Designing a nanobody against a putative integron gene cassette protein

A tryptophan on a loop is the most distinctive residue of this site on the target, a putative integron gene cassette protein from bacteria. The site also offers a phenylalanine, prolines, valines and several glutamates.

Target sequence: MPAVSVQITRYVDDHFPGFVECVIVDALGATHTFVEKVPVVSAESLSAASTYPCSGEIECEICREWQDAEGLAFSNVRIESPWGVESTSGEAEFTVSSSQLRHAGPCV

Starting nanobody: EVQLVESGGGLVQAGGSLRLFCAASGFIPDDDYAAWLRQAPGKRREWVALIDSDGETDYADSVKDRFTISRDNAKNTVSLQMNSLKPEDTAIYFCARIFSDLSTLWGQGTQVTVSS

A model of the two together, with the target as the first chain:
């Protein structure tokens, strides 16, 4: 399953299993914020006492890949699959630099 | 390749019960978390239940007190007991297991249909 890099910015809720605020930066430099359970985005046992920001990732579906005229690689990703995640503004599909992805292949 | 396999889905009348099971097709290491999620037609996939390796659990508010997640460590299976089923519980139910390196296994899902 492919995954897109996120920045974990703060700990927000200690209700089991713990919840954190995350940010995805899209290819235009815009930030997209979401809140998720720690085990979904981090291999670390994060808590309120952990250091923020820190690195994480979320599994996603890669819907399209391309290169621009300069050869820079881009991907359209959907974070709604598999975890049912969307940003706080209700968006779940983004264009990112392909360098932000841990790959497994495109969606069909 | 190892896959998770869900079973126990089907058609049931409102007020009825079902028990879902999640087993691996082969050897898997011990998971840190196991979960059930569900997806109704036209809806976003949603969390249903979560259990960690110590047996601590959490449930979606919509299923709390009706559904119970449990694990059988001897058989390395995870189950979801679903009681007092409602038509709103109609969905494909997916099992997930999360390992210490953040890798995840997913099942293909099992259909649950609750008729009025």
């Amino acid at each position: 399953m492919p995954a897109v890099s996120v920045q974990i910015t703060r700990y927000v809720d200690d209700h089991f299993p713990g919840f954190v605020e995350c940010v995805i930066v899209d290819a235009l430099g815009a930030t997209h914020t979401f809140v998720e359970k720690v085990p979904v985005v981090s291999a670390e046992s994060l808590s309120a006492a952990s250091t923020y920001p820190c690195s994480g990732e979320i599994e996603c579906e890669i819907c399209r890949e391309w290169q621009d005229a300069e050869g820079l690689a881009f991907s359209n990703v959907r974070i709604e699959s598999p975890w049912g995640v969307e940003s706080t503004s209700g968006e779940a599909e983004f264009t990112v630099s392909s360098s932000q992805l841990r790959h497994a292949g495109p969606c069909v | 390749e190892v896959q998770l396999v869900e079973s126990g889905g089907g058609l049931v009348q409102a007020g009825g019960s079902l028990r879902l099971f999640c087993a691996a097709s082969g050897f898997i290491p011990d998971d840190d978390y196991a979960a059930w999620l569900r997806q109704a037609p036209g809806k976003r996939r949603e969390w249903v239940a979560l259990i960690d390796s110590d047996g601590e659990t959490d449930y979606a508010d919509s299923v709390k007190d009706r559904f119970t997640i449990s694990r059988d460590n001897a058989k390395n299976t995870v189950s979801l007991q679903m009681n007092s089923l409602k038509p709103e519980d109609t969905a494909i139910y997916f099992c997930a297991r999360i390992f210490s390196d953040l890798s995840t296994l997913w099942g293909q899902g099992t259909q649950v249909t609750v008729s009025s």

The structures and the effects reported here all come from computer prediction, not measurement. Numbering is sequential along each chain, with no antibody scheme. At the start, the binder's L37, W47, I98 and W106 gather around that tryptophan, target W83, while CDR2 covers target F16. Each design mutates the parent sequence, the best binder so far.

1. Does the Y33->H/T57->L variant hold onto the target as well as before? No, its predicted hold is far weaker. In CDR1, Y33 lies against target F16, P17 and P39, and histidine reaches only F16 and P39. Position 57 in CDR2 grazes F16 either way. A smaller, more polar ring may suit this nonpolar patch poorly, though either mutation could be responsible.

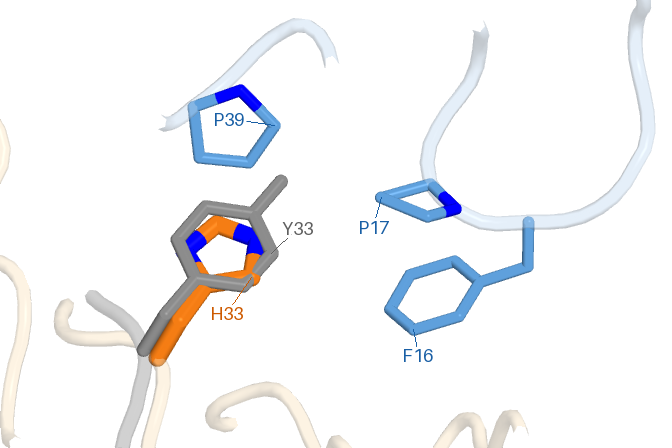
Y33->H beside target F16, P17 and P39, with the old side chain gray, the new one orange and target residues blue. Throughout, dashed lines are the polar contacts of just the one model drawn; the text follows the consensus of the predictions, so the two can differ.

2. With L50->Y/T57->F, would the complex be more or less stable? Much less stable, by prediction. L50 in CDR2 fits against target F16, P17 and K37. Two added rings may crowd this region, but the variant has no reliable pose in which to check.

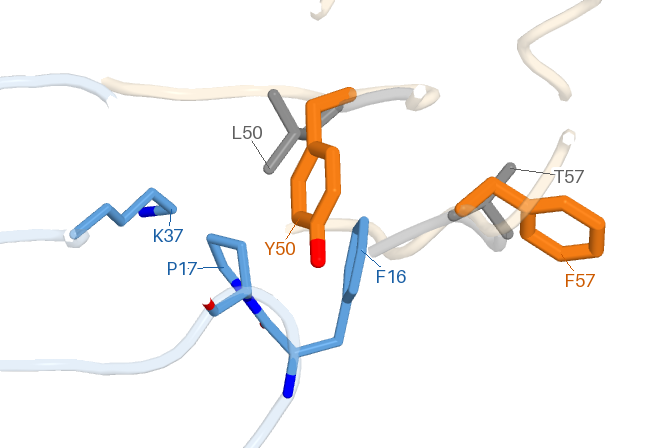
L50->Y/T57->F laid onto the parent's pose, with target F16, P17 and K37.

3. Would E56->R/T57->I disrupt binding? No, it is predicted to enhance binding. Both CDR2 positions keep their roles, 56 resting on target F16 and 57 skimming it. Elsewhere the binder's W106 loses a hydrogen bond to target E59, so the contacts do not explain the gain. Trading a negative charge for a positive one may suit this acidic target. The pair joins the parent sequence.

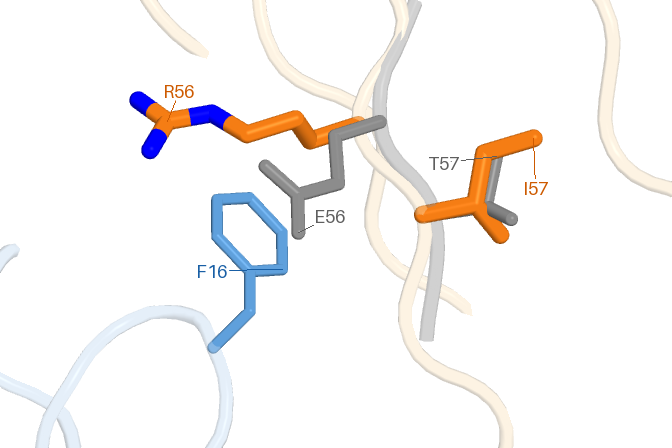
E56->R/T57->I beside target F16.

4. Should R56->K/T104->D bind worse than the parent sequence? Yes, it is expected to. Lysine still rests on target F16. In CDR3, however, T104 hydrogen-bonds to target E59 and touches W83, whereas aspartate loses both interactions and sets its negative charge beside E59. Repulsion is the likely cost, although it is not tested alone.

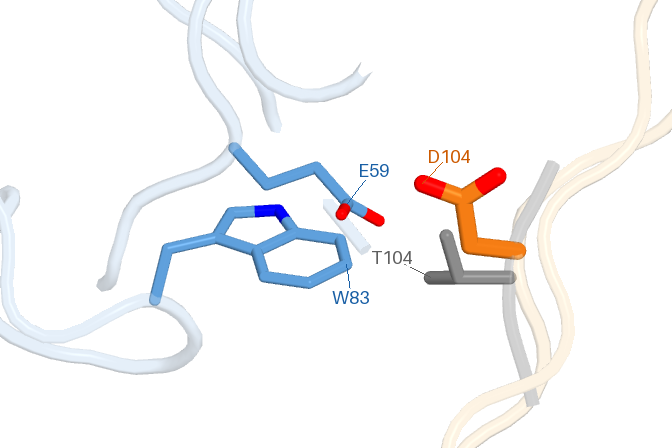
T104->D with target E59 and W83.

5. What happens to binding if we go with T104->S? It improves in the prediction. Serine gives up threonine's contact with target W83 here, but hydrogen-bonds to target E59 through both side chain and backbone. Dropping the methyl group may let CDR3 settle closer. The binder's D58 also gains a salt bridge to target K37. S104 is carried forward.

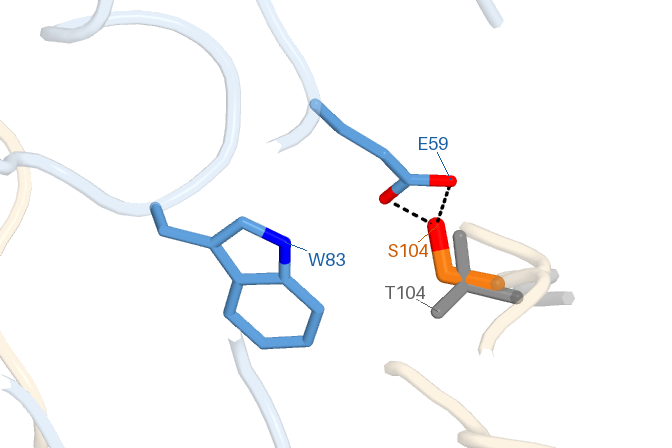
T104->S with target E59 and W83.

6. Does the S100->P variant hold on as well as before? Yes, about as well, as modelled. Either residue at this CDR3 position only brushes target A43, so proline has little to disturb, although the binder's A96 slips off target W83. The parent sequence stays.

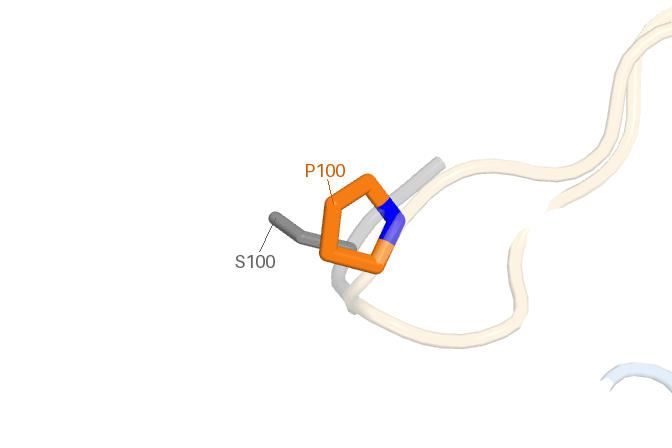
S100->P, with no target residue close enough to draw.

7. Would R56->S/L102->K make the complex more or less stable? Less stable, the prediction says. Serine still touches target F16. In CDR3, lysine keeps leucine's contacts with target V41, S42, A43 and E57 and adds a hydrogen bond to the V40 backbone. But binder D58 loses its salt bridge, and S104 its backbone bond to target E59, which may outweigh the addition.

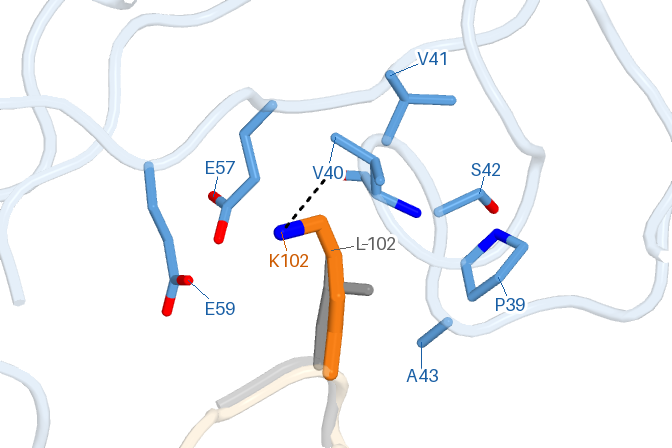
L102->K among target V40, V41, S42, A43 and E57.

8. Would S53->P/S100->P disrupt binding? No, predicted binding looks undisturbed. Position 53 in CDR2 makes no lasting target contact as either residue, and P100 behaves as in design 6. Both loops seem to tolerate these prolines without benefiting, so neither is kept.

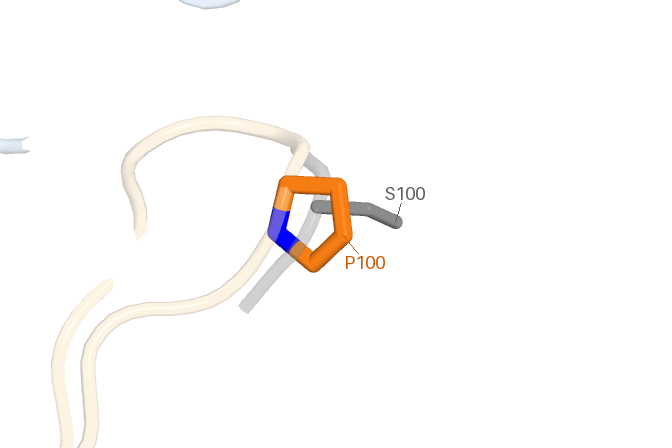
S100->P, with no target residue near enough to show.

9. Should Y33->L bind worse than the parent sequence? Yes, far worse by prediction. Leucine still touches target P39, but binder D58 loses target F16 and K37, and S104 loses its backbone bond to target E59. This single mutation suggests that tyrosine helps seat the wider interface in a way that hydrophobicity alone cannot.

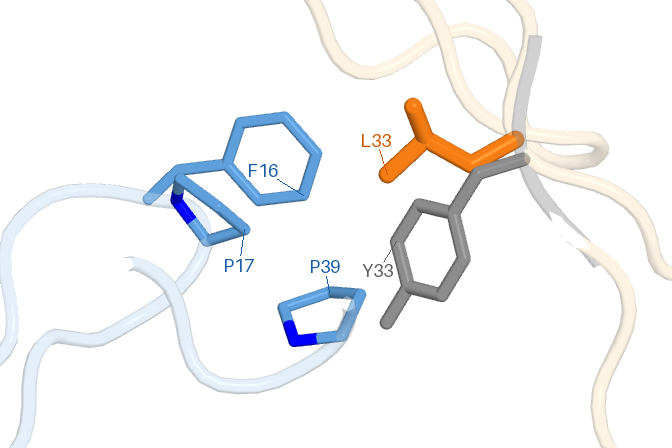
Y33->L beside target F16, P17 and P39.

10. What happens with Y33->F/I98->K? Predicted binding gets weaker. Phenylalanine keeps target P39 and adds W83. In CDR3, lysine retains isoleucine's contact with W83, hydrogen-bonds to the target's V40 backbone and pairs with E59. Meanwhile binder D58 loses its salt bridge. Burying a charge beside W83 or removing tyrosine's hydroxyl may cost more than the new bonds repay.

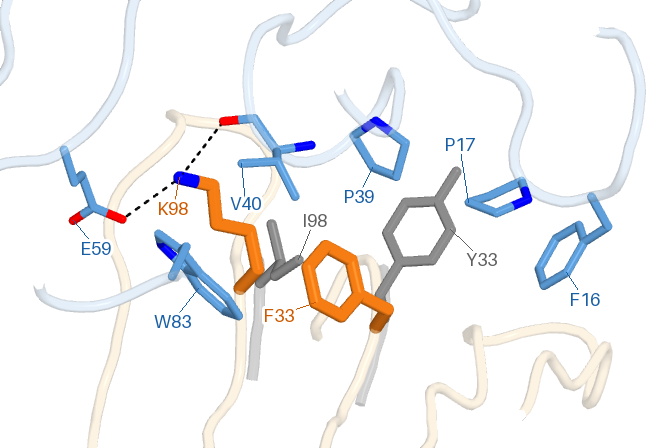
Y33->F/I98->K with target P39, V40, E59 and W83.

11. Does the A34->S variant hold on as well as before? Yes, the computed hold is much the same. Neither residue at this CDR1 position steadily touches the target, so the hydroxyl has no partner there. Binder I98 picks up target P39, but the parent sequence stands.

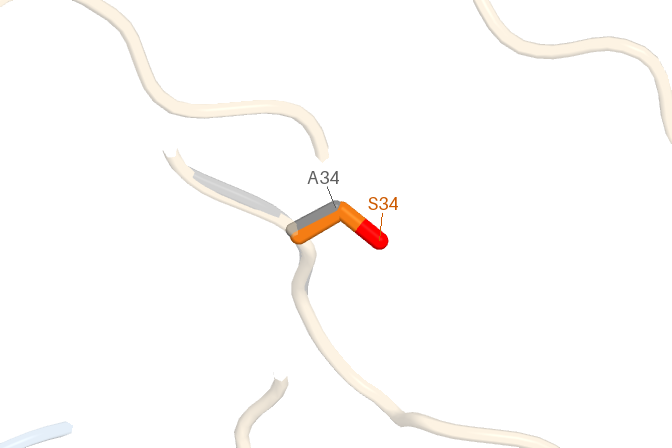
A34->S, with no target residue within drawing range.

12. With S100->P/S103->T, is the complex more or less stable? About equally stable, as predicted. These CDR3 positions only skim target A43 and E59, respectively, before and after, so threonine's extra methyl probably finds little to grip. Neither mutation is kept.

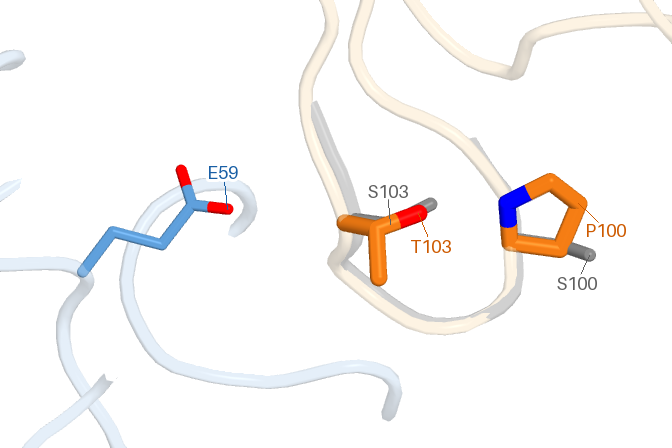
S100->P/S103->T near target E59.

13. Would I57->F disrupt binding? Yes, the prediction is weaker binding. Like isoleucine, phenylalanine hardly meets target F16. Its binder neighbour D58, however, leaves target F16 and K37 for H15. The ring may unsettle this stretch of CDR2 while offering no useful stacking.

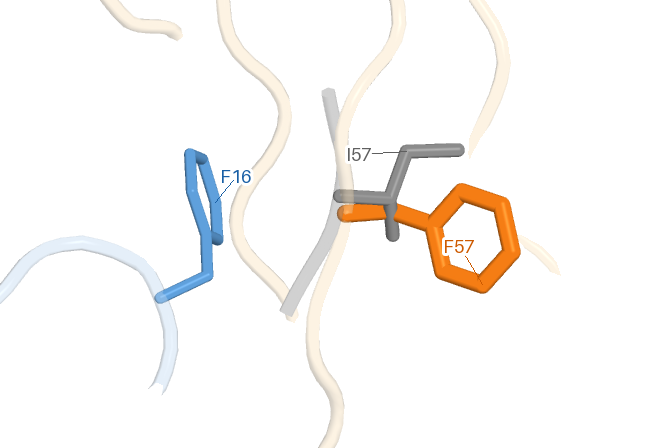
I57->F near target F16.

14. Should D32->A/L102->S bind worse than the parent sequence? No, it is expected to bind better. Position 32 in CDR1 has no stable target contact either way. Serine at 102 keeps only target S42 of leucine's partners, while binder I98 gains target P39 and A96 leaves W83. A smaller side chain may ease CDR3's fit, or shedding an acid may suit the acidic target, but the two effects are not separated. Both mutations enter the parent sequence.

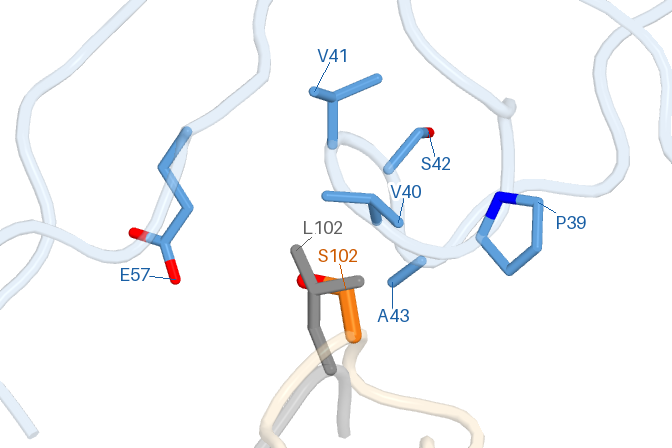
L102->S beside target V41, S42, A43 and E57.

15. What happens if we go with D101->L? Predicted binding gets much weaker. Either residue at this CDR3 position merely grazes target A43, yet binder S102 loses target S42 and D58 loses its salt bridge. The aspartate may support the loop's shape, which target contacts alone would not reveal.

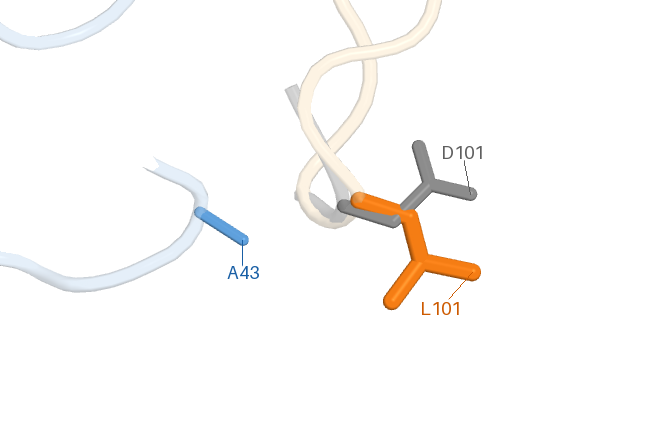
D101->L near target A43.

16. Does the P29->D/S100->P variant hold on as well as before? No, its modelled hold is far poorer. Position 29 in CDR1 stays clear of the target and 100 stays marginal, but binder R44 loses its hydrogen bond to the target's G84 backbone and D58 its salt bridge. Since P100 was neutral in an earlier parent, suspicion falls on D29, which adds negative charge and may loosen CDR1.

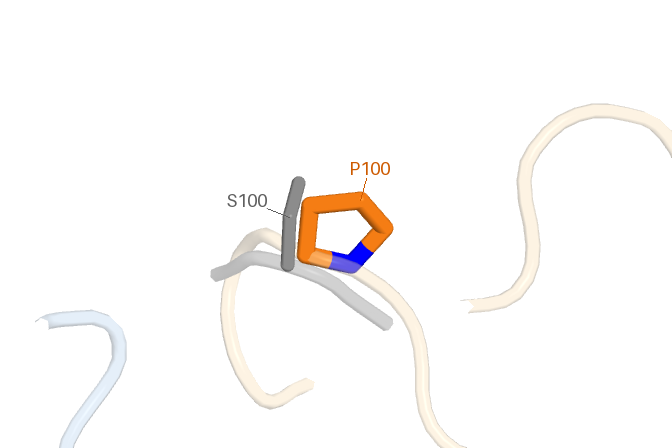
S100->P, with no target residue close enough to appear.

17. Would D52->F/S102->N make the complex more or less stable? Far less stable, by prediction. In CDR2, D52 rests on target F16, but the pose shifts and phenylalanine lands on target S45. Asparagine keeps target S42 and hydrogen-bonds to the E57 backbone, while the binder's framework loses contacts with target W83 and E80. The larger side chains may not fit the original arrangement.

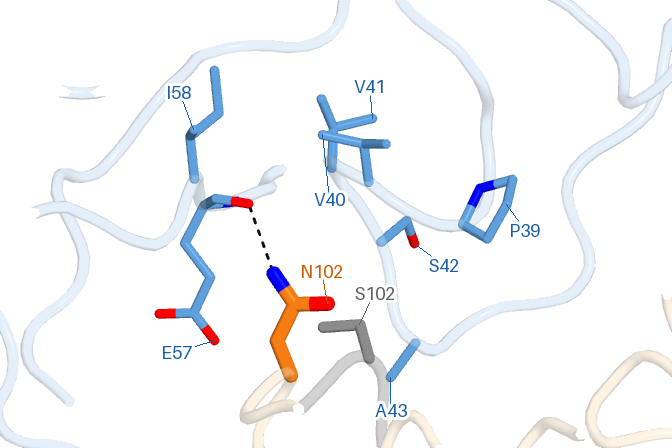
S102->N with target S42, E57 and their neighbours.

18. Would S100->Y/S102->G disrupt binding? Yes, binding is predicted to weaken. Tyrosine only brushes target A43, and glycine gives up target S42. Binder R44 gains a salt bridge to target E80 but loses its G84 bond, and D58 loses target K37. Glycine may leave CDR3 too flexible, with tyrosine offering little in return.

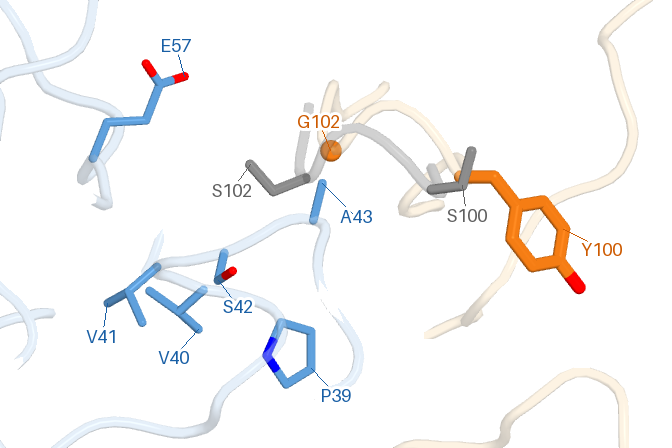
S100->Y/S102->G near target S42 and A43.

Design 14 is the best overall, carrying D32->A/E56->R/T57->I/L102->S/T104->S. It has a confidently modelled interface and is predicted to bind far better than the start.

Final nanobody: EVQLVESGGGLVQAGGSLRLFCAASGFIPDDAYAAWLRQAPGKRREWVALIDSDGRIDYADSVKDRFTISRDNAKNTVSLQMNSLKPEDTAIYFCARIFSDSSSLWGQGTQVTVSS

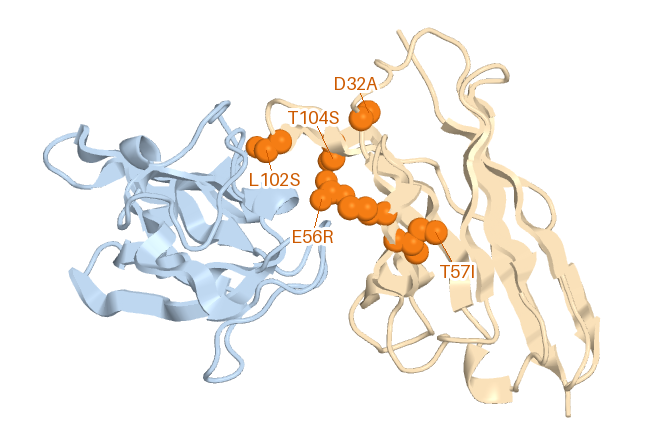
The final complex, with the target pale blue, the binder pale orange and side chains that differ from the start as orange spheres.

What does this target want from a binder? The predictions favor a nonpolar pocket for target W83, built from binder L37, W47, I98 and W106, with R44 and R45 bonding to the surrounding target loop. Of these, only I98 is mutated here, so the case rests mainly on the structures. Around target F16, P17 and P39, they favor tyrosine at binder position 33, leucine at 50, aspartate at 52, and arginine with isoleucine at 56 and 57. In CDR3, they favor serine at 104 to bond with target E59, serine at 102 against target S42, and aspartate at 101. Binder D58 should keep its salt bridge to target K37, since every design that loses it is predicted to bind worse.

The predictions argue against an acid beside target E59, added aromatic rings in CDR2, and replacing binder Y33, D101 or, less certainly, P29. They also show that a new hydrogen bond or salt bridge need not help when established ones are lost elsewhere.